Antibody variants against a Marinifilum helix-turn-helix protein

The target is a helix-turn-helix type 11 domain-containing protein from Marinifilum: MNYEEFLKRMIYLKELIEKERTGTPEELANKLHISKSSVYRSINLLKNVGIPVDYSRAKGSYYLKKKKD

The starting antibody Fv, numbered sequentially along each chain: VH: QVQLVQSGAEVKKPGASVKVSCKASGYDFTFSVIHWVRQAPGQGLEWVGWIFPAFGLTFYAQKFRGRVTMTRDTSISTAYMELSRLRSDDTAVYYCARYNVTYEESYMDYWGRGTLVTVSS VL: QAVLTQPPSVSGAPGQRVTISCTGSSSNIGAGNDVHWYQQLPGTAPKLLIYGNNKRPSGVPDRFSGSKSGTSASLAITGLQAEDEADYYCQSKDNLSGSPVFGGGTQLTVL

Predicted starting complex, target first:
């Protein structure tokens, strides 16, 4: 496994989510050059480390849920 | 403003271990790679390894494999490098540096000030 | 283990142009991997000077420039000033090891 490519992909994914520019899961899979199932796994990895990712059908994008203290 | 604040200088005897810390602020510590690079007196830069704090993933230069351990504590945004079985040629300034890994480019854009580790009998 | 080759030292007078070479191999620079440059002033940590072969971070004067061709890269400094006296390191990625690789460093002396 090429760790550098994996890390670059995960960092890019988080950036797209922050900007609400991922597209649908299928569009995101095409952007990242991975399978749709790998998109779901990548999203789950972000969730597992505490990043509050959700999907908005209205926006057609993944986004970060806001956290308020 | 990105800052990497390293622990103070250490003096060690051969055979001992040292643990250097690197406290990050001003950016997303968990999702940015931290490199460790050392520089012996009067010598060039030598890469030691990296850690990705989010997943605890590490990769070490072959020369240090078996003697170096990189860890982190995400609750205090701090990375650690521990080097064991020290010998005199491990005397160096040890730097932590943020590795700017984007989909287009990767380089070390912010560096700590360094931690001098002196190994002498 | 792959190492990028730099001249140990270069010198120039104030106002002159100097270049610092960085020679790699087909497994790093020759594989198309980018070259980055760091400046290390005496007694200080390295500082990013050039990234992505030829790009300058904010605050780096345009008299510093970089280029890459084949298996080699070059840093050029024009209008040489006394404060440019420092050590300069190139860095790339080596595909065989999967790790960053530095040049040996070049000590620039301003005459």
């Amino acid at each position: 496994m090429n760790y550098e490519e994996f890390l670059k992909r995960m960092i890019y994914l988080k950036e797209l989510i922050e900007k609400e520019r991922t597209g649908t899961p299928e569009e995101l899979a095409n952007k990242l050059h991975i399978s749709k199932s790998s998109v779901y796994r990548s999203i789950n990895l972000l969730k597992n480390v505490g990043i509050p990712v959700d999907y908005s059908r209205a926006k057609g994008s993944y986004y970060l849920k806001k956290k308020k203290d | 403003q990105v800052q990497l604040v390293q622990s103070g200088a250490e003096v060690k005897k051969p055979g001992a271990s040292v643990k250097v810390s690197c406290k990050a602020s001003g950016y997303d510590f968990t999702f940015s790679v931290i490199h460790w690079v050392r520089q012996a007196p009067g010598q060039g830069l030598e890469w030691v390894g990296w850690i990705f704090p989010a997943f605890g993933l590490t990769f070490y230069a072959q020369k240090f494999r078996g003697r170096v351990t990189m860890t982190r504590d995400t609750s205090i945004s701090t990375a650690y490098m521990e080097l064991s079985r020290l010998r005199s040629d491990d005397t160096a300034v040890y730097y932590c540096a943020r590795y700017n890994v984007t989909y287009e480019e990767s380089y070390m854009d912010y560096w700590g000030r360094g931690t001098l580790v002196t190994v002498s009998s | 283990q792959a190492v990028l080759t730099q001249p140990p030292s270069v010198s120039g007078a104030p106002g002159q142009r100097v270049t610092i070479s960085c020679t790699g191999s087909s497994s790093n620079i020759g594989a198309g991997n980018d070259v980055h440059w760091y400046q290390q002033l005496p007694g200080t940590a390295p500082k990013l000077l050039i990234y992505g072969n030829n790009k300058r971070p904010s605050g780096v004067p345009d008299r510093f420039s970089g280029s890459k061709s084949g298996t080699s890269a070059s840093l050029a400094i024009t209008g040489l000033q006394a404060e440019d006296e420092a050590d300069y390191y190139c860095q790339s990625k080596d595909n065989l090891s999967g790790s960053p690789v530095f040049g040996g460093g070049t000590q620039l002396t301003v005459l």

All structures and outcomes here are computed predictions, not laboratory measurements.

What happens with arginine in place of VH Leu57 and leucine in place of VH Val101? The candidate ranks higher than the start and becomes the reference. Valine reached the target's Lys8 and Ile11, and the longer leucine adds Glu4 and Leu7. Arginine keeps target Tyr3 but loses Phe6. Fuller coverage of the helix by leucine may explain the gain, though neither mutation is tested alone.

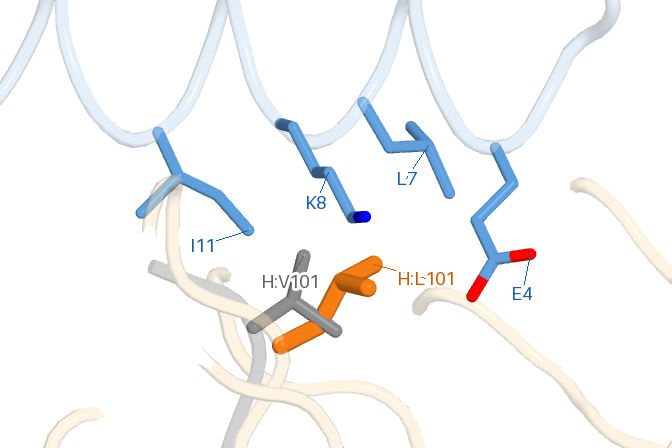
Leucine in place of VH Val101, with the old side chain gray, the new one orange, and target Glu4, Leu7, Lys8 and Ile11 blue. The close-ups each come from a single predicted structure, whose polar contacts are dashed; a bond that most other predictions lack is treated as absent in the text.

How does the reference respond to glycine in place of VH Arg57 and valine in place of VH Tyr103? The modelled interaction gets much weaker, and the candidate cannot be placed reliably. Arginine lay against target Tyr3, and tyrosine against target Lys8 and Tyr12, so shrinking both probably removes support from two separate patches.

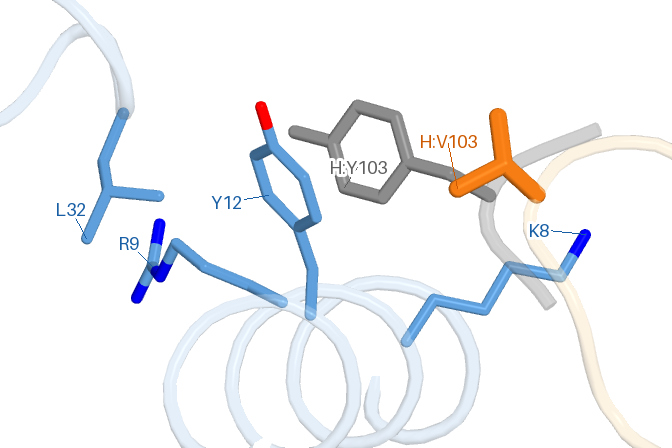
Valine in place of VH Tyr103, with target Lys8, Arg9 and Tyr12.

What about tyrosine in place of VH Phe31 and glutamine in place of VH Leu101? This candidate ranks far lower. The phenylalanine sits among target Met10, Ile11, Lys14, Leu46 and Ile51, a mostly hydrophobic cluster. The new geometry is uncertain, but both mutations bring polar groups that may be costly to bury.

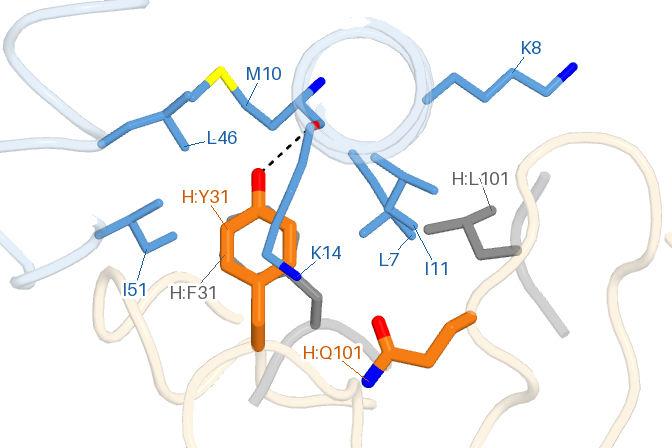
Tyrosine in place of VH Phe31 and glutamine in place of VH Leu101, with target Leu7, Met10, Ile11 and Leu46.

How does asparagine in place of VH Phe31 fare alongside tyrosine in place of VH Phe55? The pair ranks far below the reference. VH Phe55 normally meets target Phe6, Leu7, Met10 and Val49, all nonpolar. Adding a hydroxyl there while removing the ring at VH 31 plausibly spoils the hydrophobic fit, although no dependable structure confirms it.

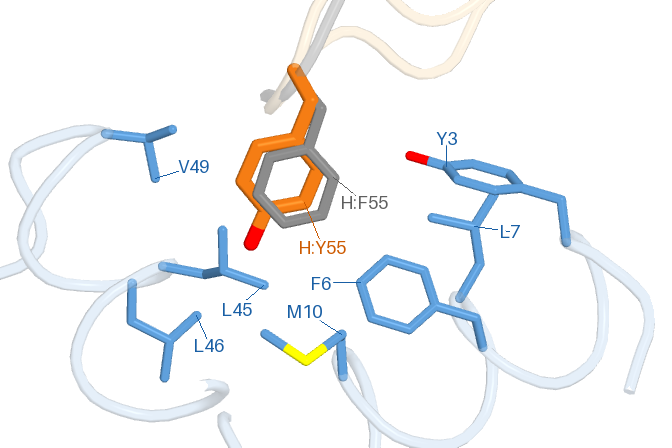
Tyrosine in place of VH Phe55, laid onto the reference pose with target Phe6, Leu7, Met10 and Val49.

What follows from tyrosine in place of VH Phe31 and methionine in place of VH Trp50? The modelled interaction is much weaker, with no clear docking arrangement. Methionine may not replace the broad ring that covered target Tyr3 and Leu7, but the hydroxyl at VH 31 could equally be responsible.

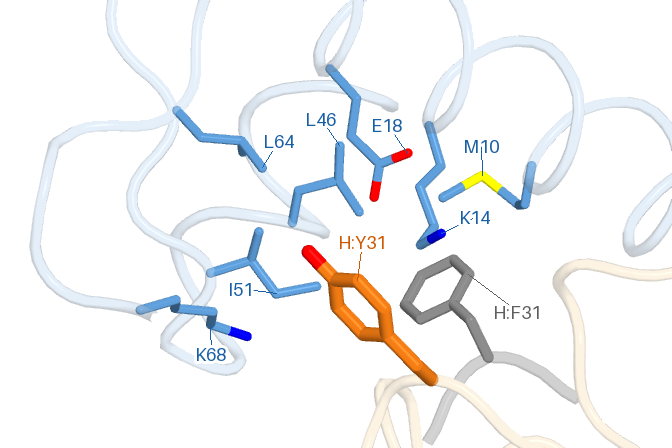
Tyrosine in place of VH Phe31, with target Met10, Lys14, Leu46 and Ile51.

Where does a candidate rank with arginine in place of VH Tyr99 and lysine in place of VH Thr102? It comes out about level, so the reference stays. Tyrosine's hydrogen bond to target Glu4 gives way to arginine resting on target Leu7, while VH 102 grazes target Glu15 instead of Lys8. The binder shifts, moving VH Arg57 from target Tyr3 to Phe6 and VH Phe55 from target Leu7 to Leu45. Gains and losses seem to cancel.

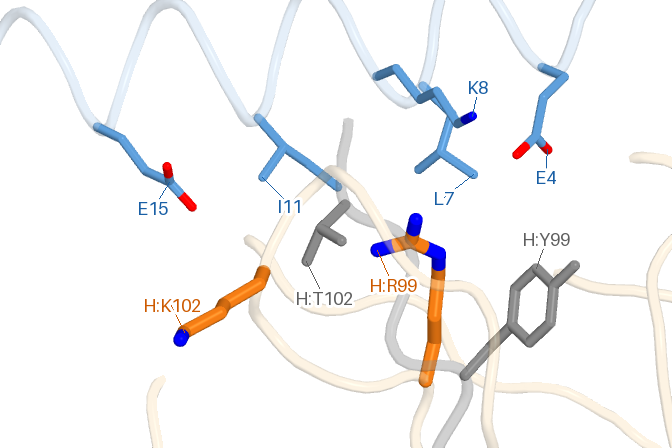
Arginine in place of VH Tyr99 and lysine in place of VH Thr102, with target Glu4, Leu7, Lys8 and Glu15.

What is the effect of tyrosine in place of VH Phe52 and arginine in place of VH Thr102? The modelled interaction weakens sharply, leaving the new contacts unknown. The phenylalanine lay on target Leu7 and Ile11, whose side chains offer a hydroxyl no partner. Since the previous candidate tolerated a positive charge at VH 102, tyrosine is the likelier cause.

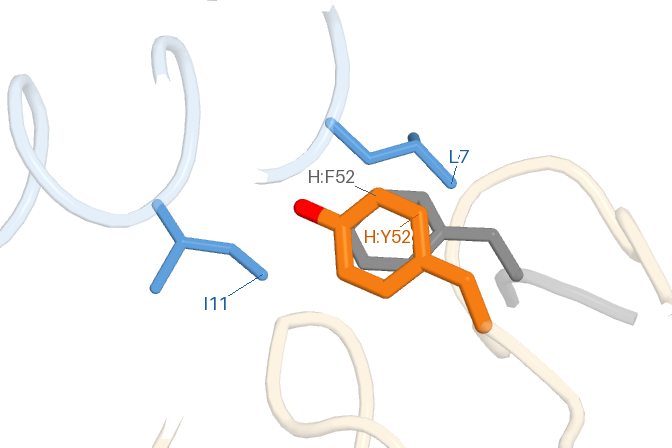
Tyrosine in place of VH Phe52, with target Leu7 and Ile11.

And leucine in place of VH Phe31, with tyrosine in place of VH Leu101? The candidate ranks far lower and has no trustworthy pose. Shape may matter here: leucine could underfill the site around target Met10 and Leu46, while tyrosine could crowd the target helix at Leu7 and Lys8.

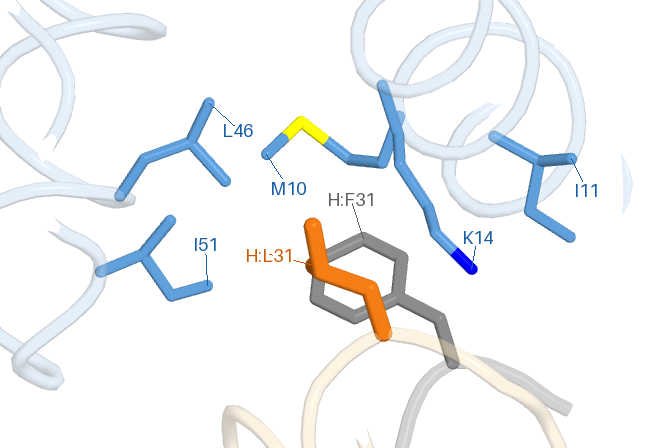
Leucine in place of VH Phe31, with target Met10, Ile11, Lys14, Leu46 and Ile51.

What comes of combining tyrosine in place of VH Phe31 with valine in place of VH Tyr103? The result is a much weaker modelled interaction. Its geometry is unresolved, but the pair may disturb the hydrophobic cluster and uncover target Tyr12. Both mutations appeared in earlier low-ranking pairs, and this one cannot separate them.

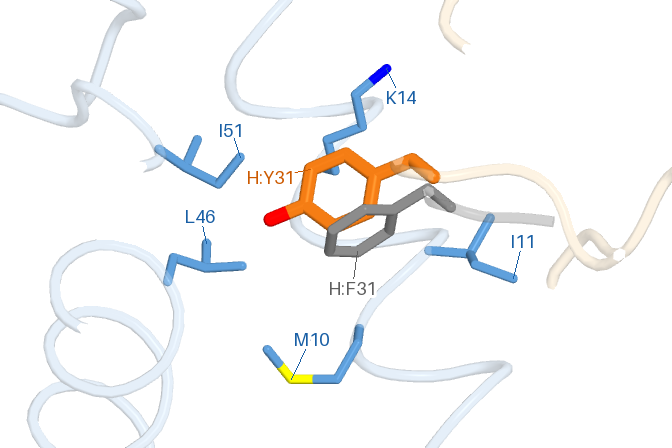
Tyrosine in place of VH Phe31, with target Met10, Ile11, Lys14, Leu46 and Ile51.

How do valine in place of VH Tyr99 and isoleucine in place of VH Tyr103 compare with the reference? They rank far lower, without a settled position on the target. Valine cannot make tyrosine's hydrogen bond to target Glu4, and branched isoleucine may be a poor substitute for a flat ring against target Lys8 and Tyr12.

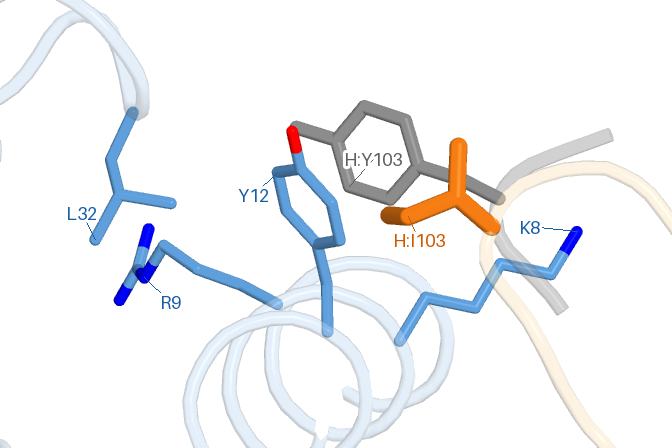
Isoleucine in place of VH Tyr103, with target Lys8, Arg9 and Tyr12.

What if the binder carries tryptophan in place of VH Thr102 and glutamine in place of VH Ser106? Its modelled interaction gets far weaker. Both original residues only skimmed the target, threonine at Lys8 and serine at Glu4 and Lys8. Larger side chains might crowd this edge or reshape CDR-H3, but the prediction is too uncertain to tell.

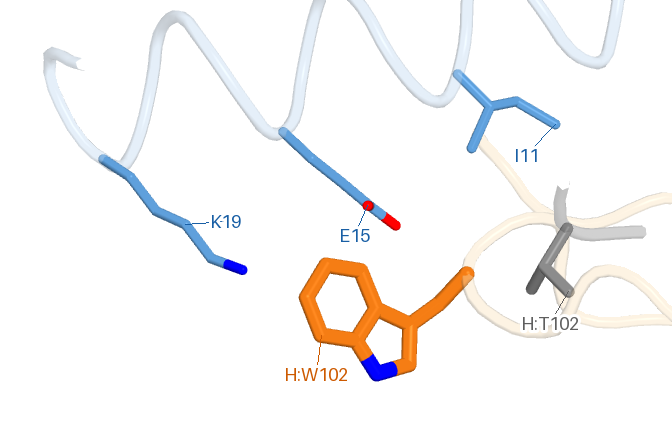
Tryptophan in place of VH Thr102, laid onto the reference pose with target Ile11, Glu15 and Lys19.

What do glutamate in place of VH Asp28 and valine in place of VH Leu101 do? They rank far below the reference, and no reliable complex emerges. Aspartate formed a salt bridge with target Lys14, close to the like-charged Glu18, and a longer acid may upset that balance. Valine probably gives up leucine's reach to target Glu4 and Leu7.

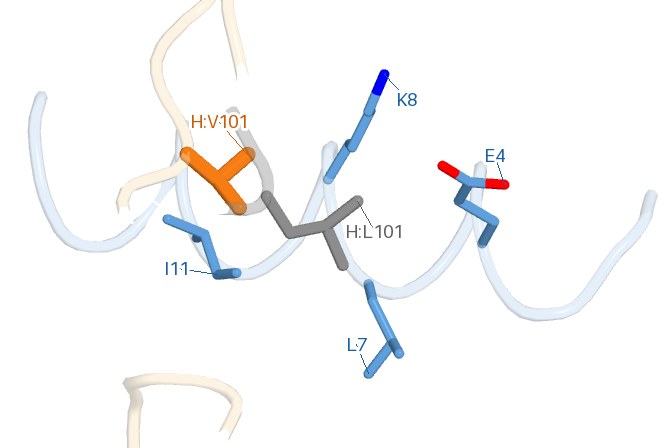
Valine in place of VH Leu101, with target Glu4, Leu7, Lys8 and Ile11.

How does a candidate with alanine in place of VH Asp109 and methionine in place of VL Leu96 fare? It ranks higher, and both mutations enter the reference. Neither position touches the target consistently, before or after, and VH Tyr99 loses its hydrogen bond to target Glu4. The contacts do not explain this gain.

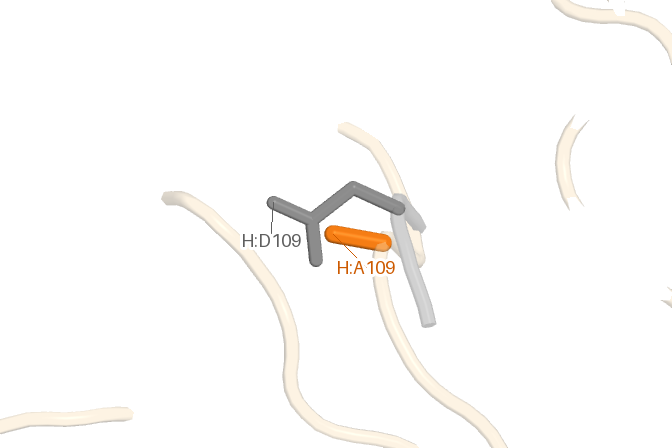
Alanine in place of VH Asp109, with no target residue close enough to draw.

What happens with tyrosine in place of VH Trp50 and leucine in place of VH Arg57? The modelled interaction gets stronger, making this the reference. Where tryptophan leaned on target Tyr3 and Leu7, tyrosine hydrogen-bonds to target Asn2 and the backbone of Tyr3 and Glu4. Leucine regains target Phe6, and VH Phe59 now meets target Met1 and Asn2. Together, the mutations appear to suit the target's N-terminal end, where a hydroxyl can find partners.

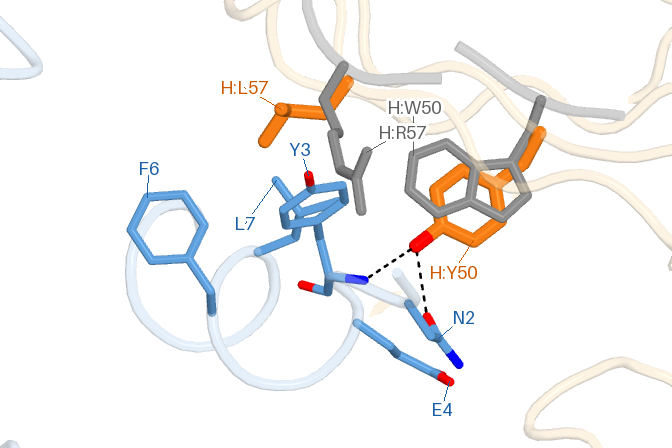
Tyrosine in place of VH Trp50 and leucine in place of VH Arg57, with target Asn2, Tyr3, Glu4, Phe6 and Leu7.

What about tyrosine in place of VH Asn100 and aspartate in place of VH Ala109? This candidate ranks higher and is kept. Neither position has a lasting target contact in either design, but neighbouring VH Tyr99 now rests against target Glu4. An indirect adjustment of CDR-H3 is plausible, though each mutation's share is unknown.

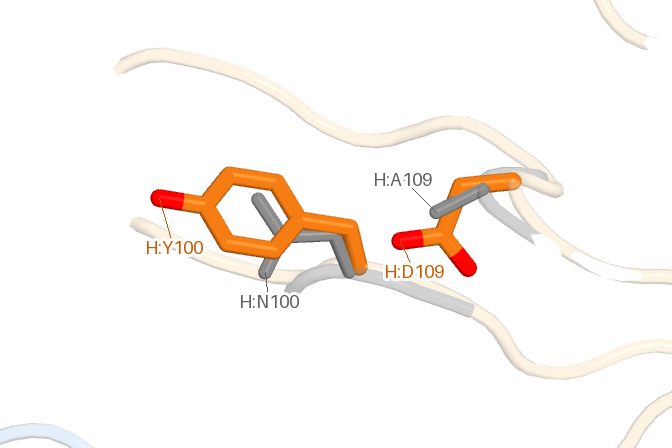
Tyrosine in place of VH Asn100 and aspartate in place of VH Ala109, with no target residue close enough to draw.

That candidate is the best overall and ranks far higher than the start, with a confidently predicted interface. It differs from the start by VH Tyr50, Tyr100 and Leu101 and VL Met96: VH: QVQLVQSGAEVKKPGASVKVSCKASGYDFTFSVIHWVRQAPGQGLEWVGYIFPAFGLTFYAQKFRGRVTMTRDTSISTAYMELSRLRSDDTAVYYCARYYLTYEESYMDYWGRGTLVTVSS VL: QAVLTQPPSVSGAPGQRVTISCTGSSSNIGAGNDVHWYQQLPGTAPKLLIYGNNKRPSGVPDRFSGSKSGTSASLAITGLQAEDEADYYCQSKDNMSGSPVFGGGTQLTVL

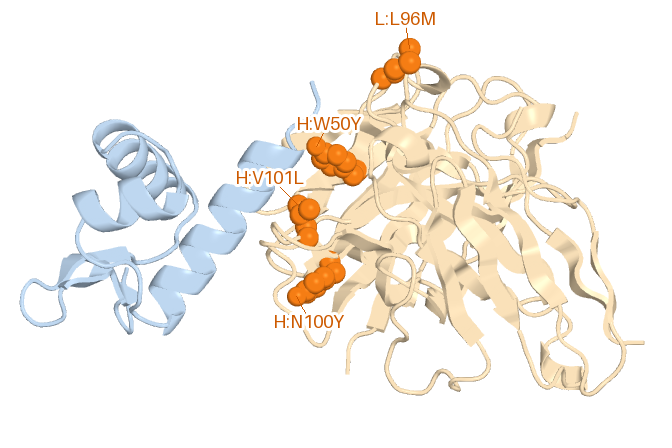
The whole final complex, with the target pale blue, the binder pale orange and side chains that differ from the start as orange spheres.

Against this target, the predictions favor a close hydrophobic fit over its Phe6, Leu7, Met10 and Ile11 and the adjoining Leu45, Leu46, Val49 and Ile51. Phenylalanines at VH 31, 52 and 55 and leucines at VH 57 and 101 supply it. Around that core, they favor aromatic rings, with VH Tyr103 on target Tyr12 and VH Phe59 on target Met1. They also favor polar groups that have partners: VH Tyr50 with target Asn2 and nearby backbone, VH Asp28 with target Lys14, and VH Tyr99 and VL Lys93 with target Glu4.

The predictions disfavor added polarity in the core, replacing VH Phe31 or Leu101, losing the ring at VH 103, and enlarging VH 102 and 106 together. Each of these cautions rests on paired mutations, so the part played by any single position remains an inference.